Nanobody substitutions against a Yersinia HPt domain

A phenylalanine at the end of a helix sits amid the target site, with greasy side chains around it and charged ones farther out. The target is an HPt domain-containing protein from Yersinia, possibly just one domain of it, and the binder is a nanobody. Every structure here is modelled, and every effect on binding is predicted from those models rather than measured.

Target sequence: MSDSSFNARFYASVRDYLGRIEEMITQGDLATAQKTGHKMLGLCQLFGTPEQVALCEELENARDLSHLQQTLSRFYAQIDNTEV

Starting nanobody: DVQLVESGGGLVNPGGSLRLSCAASGRTISDLAMGWFRQAPGKEREFVVAIYDDRTFFDAVSLEGRFTISRDNAKNTVYLQINSLRPEDTAVYYCASGSIRRARSGNIEDNFAYWGQGTLVTVSS

Here is the predicted structure of the unmutated complex.
């Protein structure tokens, strides 16, 4: 069983990726945000929940910046409710 | 397809050090999560550490002080440096690689797709 330091590092990493995507939305950079979502997918497939994996897939496949922002908001809410 | 071959195991005295190697072929490891697991005699295989996107994830903080994971992308190889070896570190050490697959359980081991055959580390008591 992984200890609390593992869990904290995982969620810190997820939040770091989400912060990068926020910045990419501000810059209008859909493509780089989608690639960041792909990197997040690799992490969440190992250590995340099925909901987190699905959210990463939505980020990776986002249609436009509005879809990115909506998904990002749901992702923050999901991890705020899940991280202990 | 990824093939993984571990090496560097052996017999060592307590307090000693070993560096395990995991040579990968089939894919470039820079795009993969790479990890180490170990299985002591009579016990379940346990997660030790992984590296992904230059982020390192140890199973426990106590391992973090003695174990170091690194990779050499030019050699397509991952290393596990084990310092201050103790009898309880005696195990077969497995290299494993994650892939882009949907997570199926909370057991970290189940989320790694490719596995080496293992290398034995024995710490004399």
């Amino acid at each position: 069983m992984s200890d609390s330091s593992f869990n904290a590092r995982f969620y810190a990493s997820v939040r770091d990726y989400l912060g990068r995507i926020e910045e990419m939305i501000t810059q209008g950079d859909l493509a780089t945000a989608q690639k960041t979502g792909h990197k997040m997918l690799g992490l969440c497939q190992l250590f995340g929940t099925p909901e987190q994996v699905a959210l990463c897939e939505e980020l990776e496949n986002a249609r436009d910046l509005s879809h990115l922002q909506q998904t990002l908001s749901r992702f923050y809410a999901q991890i705020d409710n899940t991280e202990v | 397809d990824v093939q993984l071959v571990e090496s560097g195991g052996g017999l060592v005295n307590p307090g000693g050090s070993l560096r395990l190697s995991c040579a990968a072929s089939g894919r470039t490891i820079s795009d993969l999560a790479m990890g180490w697991f170990r299985q002591a005699p009579g016990k379940e295989r346990e997660f030790v550490v992984a590296i992904y996107d230059d982020r390192t994830f140890f199973d426990a903080v106590s391992l973090e002080g003695r174990f170091t994971i690194s990779r050499d992308n030019a050699k397509n190889t991952v290393y596990l440096q084990i310092n201050s070896l103790r009898p309880e570190d005696t195990a077969v050490y497995y290299c494993a690689s994650g892939s882009i697959r949907r997570a199926r359980s909370g057991n970290i081991e189940d989320n790694f797709a490719y596995w080496g055959q293992g290398t034995l580390v024995t710490v004399s008591s």

Numbering runs sequentially along each chain, not by an antibody scheme. That phenylalanine is the target's Phe47; the binder has its own Phe47 in its framework. All substitutions are in the binder, and each mutant is compared with the working design, the best so far.

1. Q: What do Phe57Met and Asp59Ser do? In CDR2, Phe57 nestles among target Phe6, Arg9, Phe10, Ser13, Leu43 and Phe47, while Asp59 hydrogen-bonds to target Ser2 and pairs backbones with Asp3. A: Predicted affinity decreases sharply, and no reliable pose emerges. Flexible methionine may fill the aromatic hollow poorly, but serine could also be responsible.

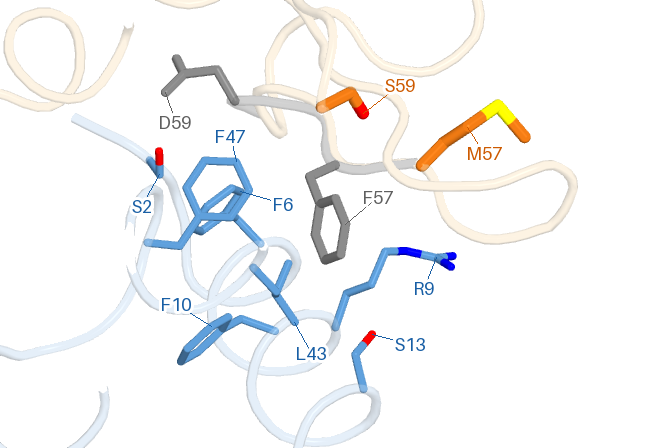
Phe57Met and Asp59Ser, overlaid on the earlier pose near target Ser2, Phe6 and Phe47, with old side chains gray, new ones orange and target residues blue. These views use one predicted model apiece and draw its polar contacts as dashes; the text follows the consensus of the predictions, so the two can differ.

2. Q: What about Ala103Thr, at a CDR3 position with no lasting target contact? A: The mutant underperforms in silico. Threonine finds no partner either, and binder Val61 loses its backbone hydrogen bond to target Asp3. The local contacts do not explain this.

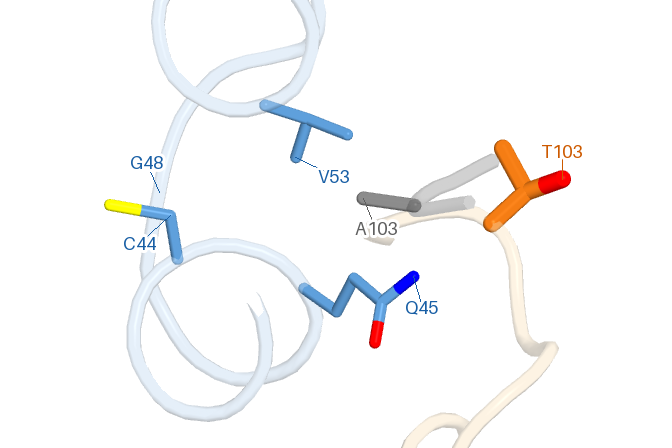
Ala103Thr with target Cys44, Gln45, Gly48 and Val53.

3. Q: How do Arg55Lys and Phe57Tyr fare? CDR2's Arg55 lies along target Ser13, Asp16 and Tyr17, hydrogen-bonding to Ser13 and salt-bridging Asp16, close to the like-charged Arg20. Phe57 fills the aromatic hollow. A: The pair comes out ahead in the prediction and becomes the working design. Lys55 keeps the salt bridge and remains near target Arg20. Tyr57 retains the ring contacts except with target Phe10 and takes over bonding to Ser13. A hydroxyl plausibly suits the hollow's polar rim, though neither substitution is isolated.

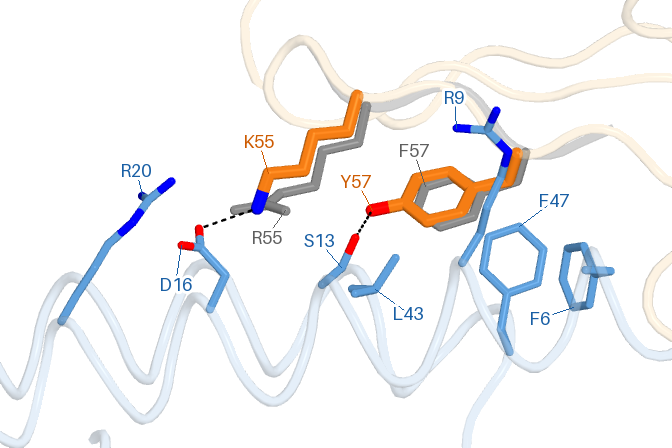
Arg55Lys and Phe57Tyr with target Phe6, Ser13, Asp16 and Arg20.

4. Q: What follows from Tyr57Phe with Asp59Glu? Tyr57 bonds to target Ser13, and Asp59 to target Ser2. A: The mutant falls far behind in the prediction, without a trustworthy pose. Since the starting design docks with Phe57, suspicion falls on glutamate, which may be too long for this spot.

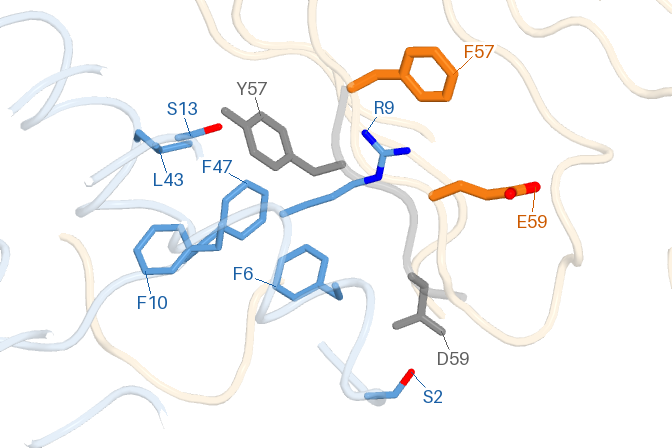
Tyr57Phe and Asp59Glu, overlaid on the earlier pose near target Ser2, Phe6 and Ser13.

5. Q: And Ile108Leu with Asn111Asp in CDR3? Ile108 touches target Phe47; Asn111 rests against target Leu46 and hydrogen-bonds to its backbone. A: Predicted affinity drops steeply. Both new residues keep their packing, but the bond to target Leu46 disappears, as do binder Asp59's bonds to target Ser2. Aspartate cannot donate a hydrogen bond to a backbone carbonyl as asparagine can, a likely cause.

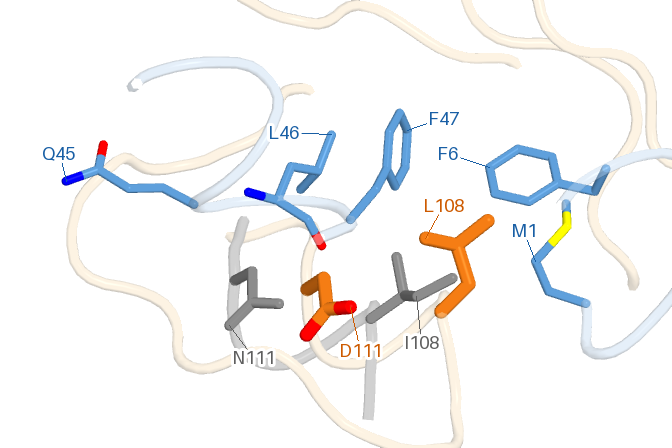
Ile108Leu and Asn111Asp with target Phe6, Leu46 and Phe47.

6. Q: What happens with Lys55Gln and Arg101Ser? Lys55 pairs with target Asp16 near Arg20, and CDR3's Arg101 grazes target Gln45. A: The prediction is essentially unchanged, and the working design stays. Gln55 only brushes target Arg9 and Ser13, Ser101 has no stable contact, and binder Asp59 and Glu64 lose their links to target Ser2 and Arg9. Relief from Arg20's repulsion may offset the lost attractions.

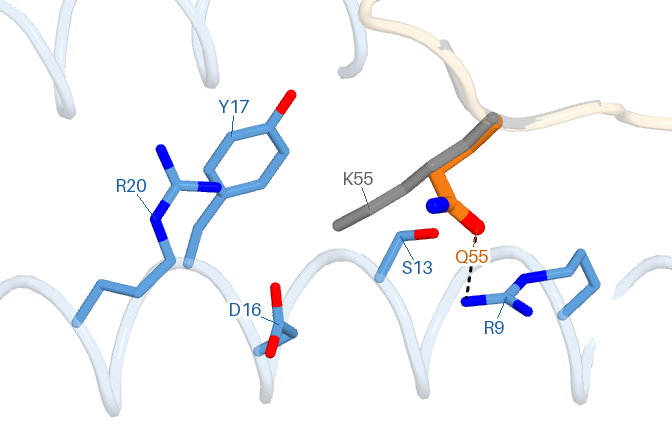
Lys55Gln with target Ser13, Asp16 and Arg20.

7. Q: What does Asp59Asn do alone, where aspartate hydrogen-bonds to the side chain and backbone of target Ser2? A: It outperforms the working design in silico and replaces it. Asn59 bonds to and lies against target Ser2 and pairs backbones with Asp3. Binder Val61 gains a backbone bond to target Ser5, and binder Ile108 reaches target Phe6. A neutral amide of the same size probably sits more comfortably beside the acidic Asp3.

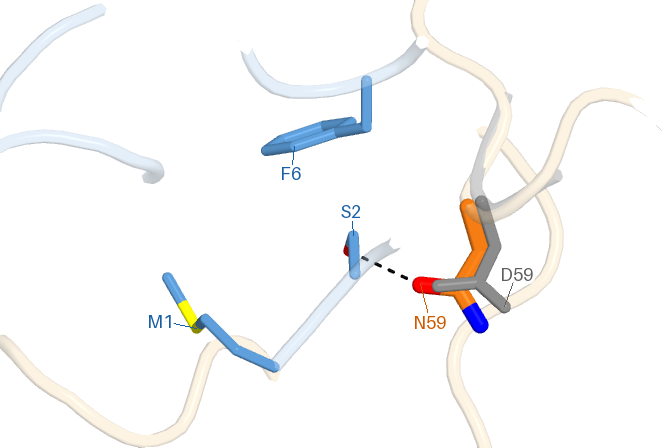
Asp59Asn with target Met1, Ser2 and Phe6.

8. Q: What of Phe58Tyr, at a CDR2 ring that skims target Phe6 and Arg9? A: The mutant comes out level in the prediction and is not kept. Tyr58 only skims target Phe6, so its hydroxyl apparently adds nothing.

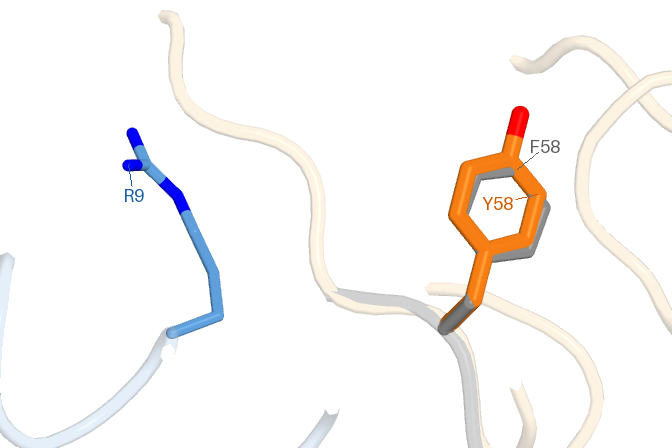
Phe58Tyr with target Arg9.

9. Q: How do Tyr57Asp, Ile100Leu and Asn111Asp combine? Tyr57 occupies the hollow, CDR3's Ile100 has no regular partner, and Asn111 bonds to target Leu46. A: The mutant underperforms badly in silico and yields no dependable pose. A small charged residue in a greasy hollow and the missing amide at 111 are both plausible causes.

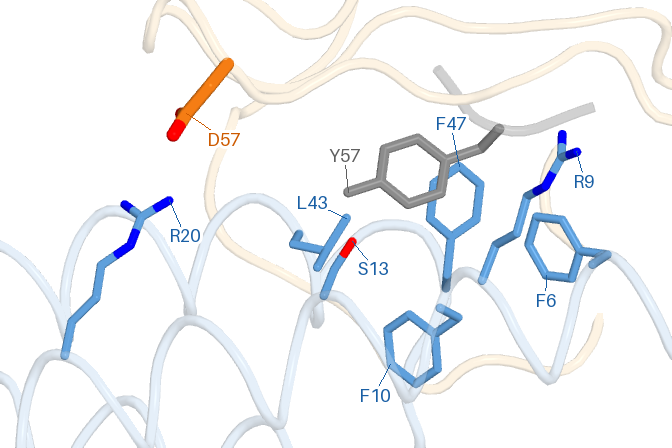
Tyr57Asp, overlaid on the earlier pose near target Phe6, Phe10, Leu43 and Phe47.

10. Q: What about Tyr52Glu, Tyr57Phe and Ile100His? CDR2's Tyr52 lies over target Lys39, Gly42 and Leu43 and hydrogen-bonds to Lys39's backbone. Tyr57 bonds to target Ser13, and Ile100 is unengaged. A: Predicted affinity decreases. Glu52 bonds to target Tyr17 and touches Leu43, while His100 bonds to target His38 and contacts Leu41 and Gly42. Phe57 regains target Phe10 but loses the Ser13 bond, and binder Asn59 releases target Ser2. The new contacts seemingly fail to repay what the tyrosines supplied.

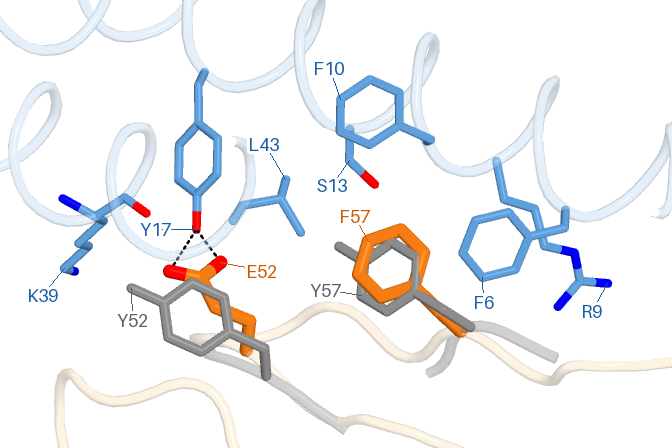
Tyr52Glu and Tyr57Phe with target Ser13, Tyr17, Lys39 and Leu43.

11. Q: What comes of Tyr52Phe alone, removing the hydroxyl from the ring that bonds to target Lys39's backbone? A: It lands far behind in the prediction. Phe52 still covers target Lys39, Gly42 and Leu43, but the hydrogen bond is gone. That bond likely anchors the ring; the milder loss with Glu52 may reflect that mutant's alternative polar contacts.

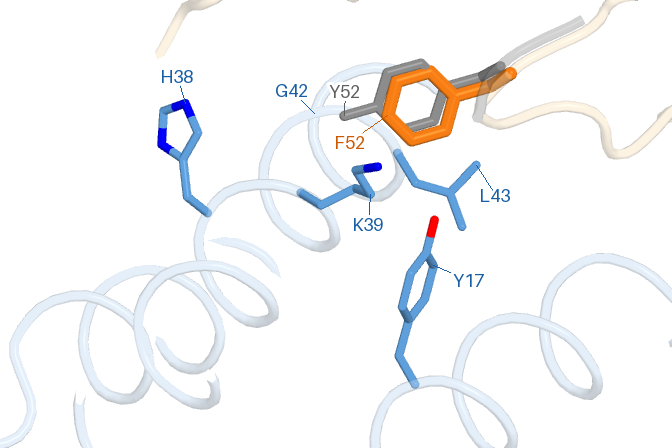
Tyr52Phe with target Lys39, Gly42 and Leu43.

12. Q: How do Phe58Asp, Asn111Ala and Phe112Met fare? Phe58 skims target Phe6 and Arg9, while Asn111 and CDR3's Phe112 both press on target Leu46, the asparagine also bonding to its backbone. A: Predicted affinity decreases greatly. Asp58 gains a salt bridge to target Arg9, but Ala111 loses the backbone bond, Met112 hardly reaches target Leu46, and binder Asn59 lets go of target Ser2 and Asp3. These losses probably outweigh the new charge pair.

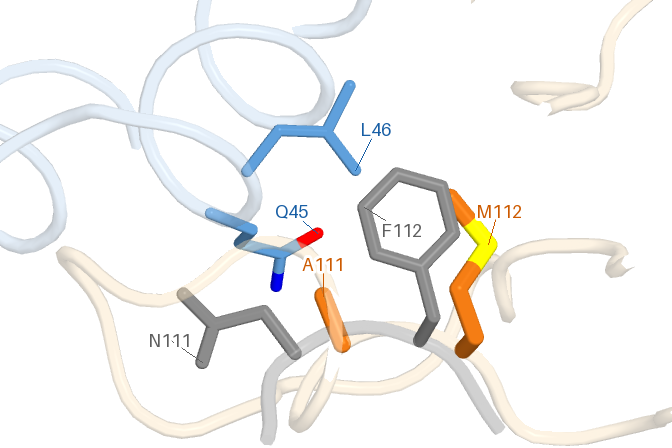
Asn111Ala and Phe112Met with target Gln45 and Leu46.

13. Q: What do Arg102Gly, Arg104Thr and Ile108Phe do in CDR3? Neither arginine holds a target contact, and Ile108 touches target Phe6 and Phe47. A: The mutant outperforms in silico and becomes the working design. Gly102 remains free, Thr104 settles against target Gln45 and Val53, and Phe108 meets target Phe6 and Phe47. An aromatic ring may fit those rings better, and threonine adds a compact contact, but the credit cannot be divided.

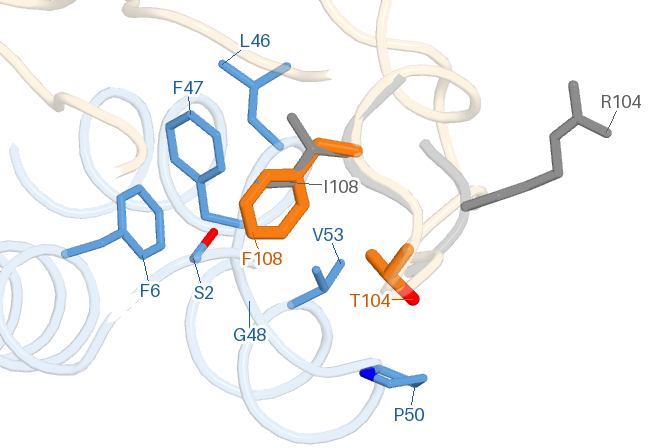
Arg104Thr and Ile108Phe with target Phe6, Phe47 and Val53.

14. Q: And Gly98Tyr, where the CDR3 glycine lightly touches target Leu46? A: It underperforms by a wide margin in silico. Tyr98 contacts target Gln45 and Leu46 and hydrogen-bonds to Gln45, and binder Ile100 reaches target His38, Leu41 and Gly42. However, binder Ser99 loses its own bond to Gln45, and contacts with target Ser2 and Asp3 thin out. The bulky ring may shift the loop despite adding contacts.

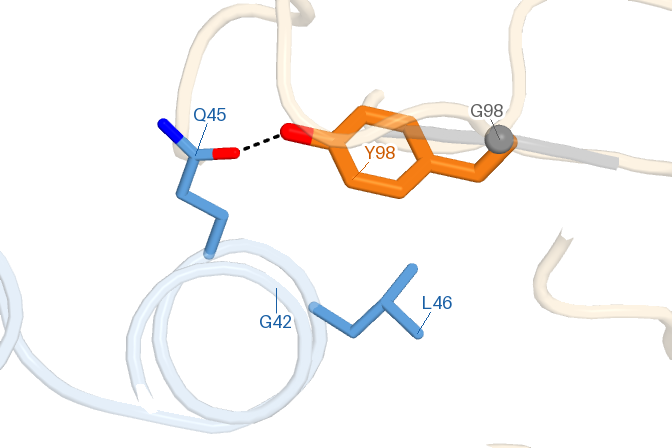
Gly98Tyr with target Gly42, Gln45 and Leu46.

15. Q: What happens with Tyr57Phe, Asn59Asp and Gly102Thr? Tyr57 bonds to target Ser13, Asn59 holds target Ser2 and Asp3, and Gly102 is free. A: The mutant comes out behind in the prediction. Phe57 trades the Ser13 bond for contact with target Phe10, Asp59 loses the bond to target Ser2's backbone, and Thr102 finds no partner. This fits the earlier preference for a neutral residue at 59, although the others may contribute.

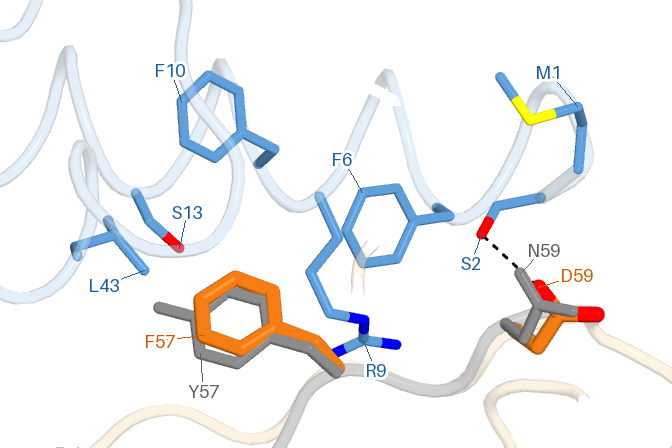
Tyr57Phe and Asn59Asp with target Ser2, Phe10 and Ser13.

16. Q: What does Asp53Ser do? This CDR2 aspartate hydrogen-bonds to target Tyr17 and forms salt bridges with target Arg20 and Lys39. A: Predicted affinity falls sharply. Ser53 keeps the hydrogen bond but loses the salt bridges, suggesting that this basic patch needs a negative partner.

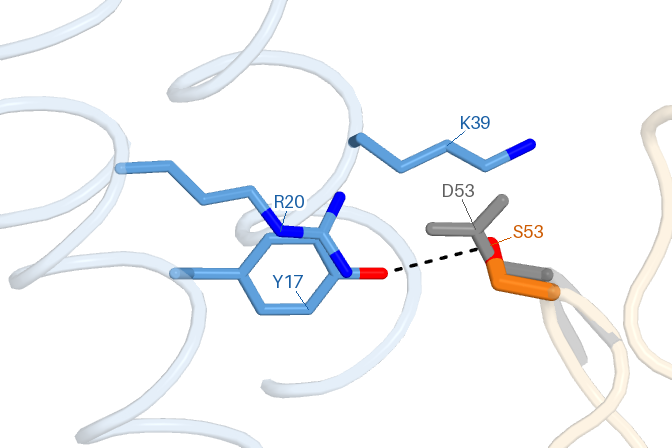
Asp53Ser with target Tyr17, Arg20 and Lys39.

The best design overall is mutant 13, carrying Arg55Lys, Phe57Tyr, Asp59Asn, Arg102Gly, Arg104Thr and Ile108Phe. It comes out far ahead of the start in the prediction, with a confidently modelled interface.

Final nanobody: DVQLVESGGGLVNPGGSLRLSCAASGRTISDLAMGWFRQAPGKEREFVVAIYDDKTYFNAVSLEGRFTISRDNAKNTVYLQINSLRPEDTAVYYCASGSIRGATSGNFEDNFAYWGQGTLVTVSS

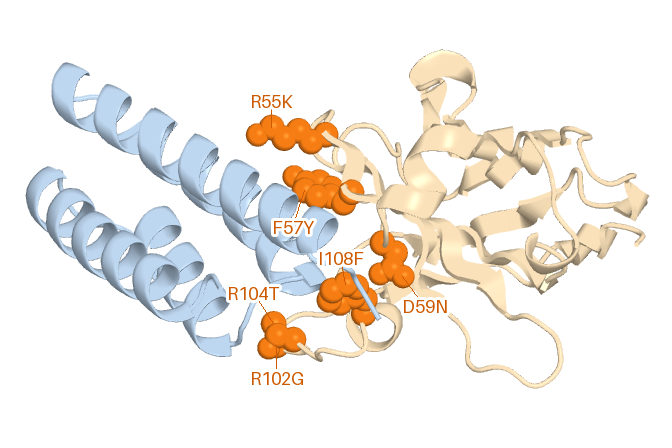
The final complex, with the target pale blue, the binder pale orange and side chains that differ from the start as orange spheres.

Against this target, the predictions favor aromatic cover for its Phe6 and Phe47, supplied by binder Phe47, Tyr57 and Phe108, together with well-placed polar groups. Single substitutions give the clearest support: tyrosine at binder position 52 for target Lys39's backbone, aspartate at 53 for target Arg20 and Lys39, and neutral asparagine at 59 for target Ser2 and Asp3. Combined substitutions suggest keeping binder Asn111 and Phe112 against target Leu46, and compact Thr104 beside target Gln45 and Val53. Binder position 55 seems more tolerant, and 58 accepts either ring tried.

The predictions argue against removing the binder's hydroxyl at 52 or charge at 53, adding bulk at 98, and placing threonine at 103. Less certainly, they disfavor losing the ring at 57 or the amide at 111, or lengthening the side chain at 59. Extra contacts do not raise predicted affinity here when established ones are lost in exchange.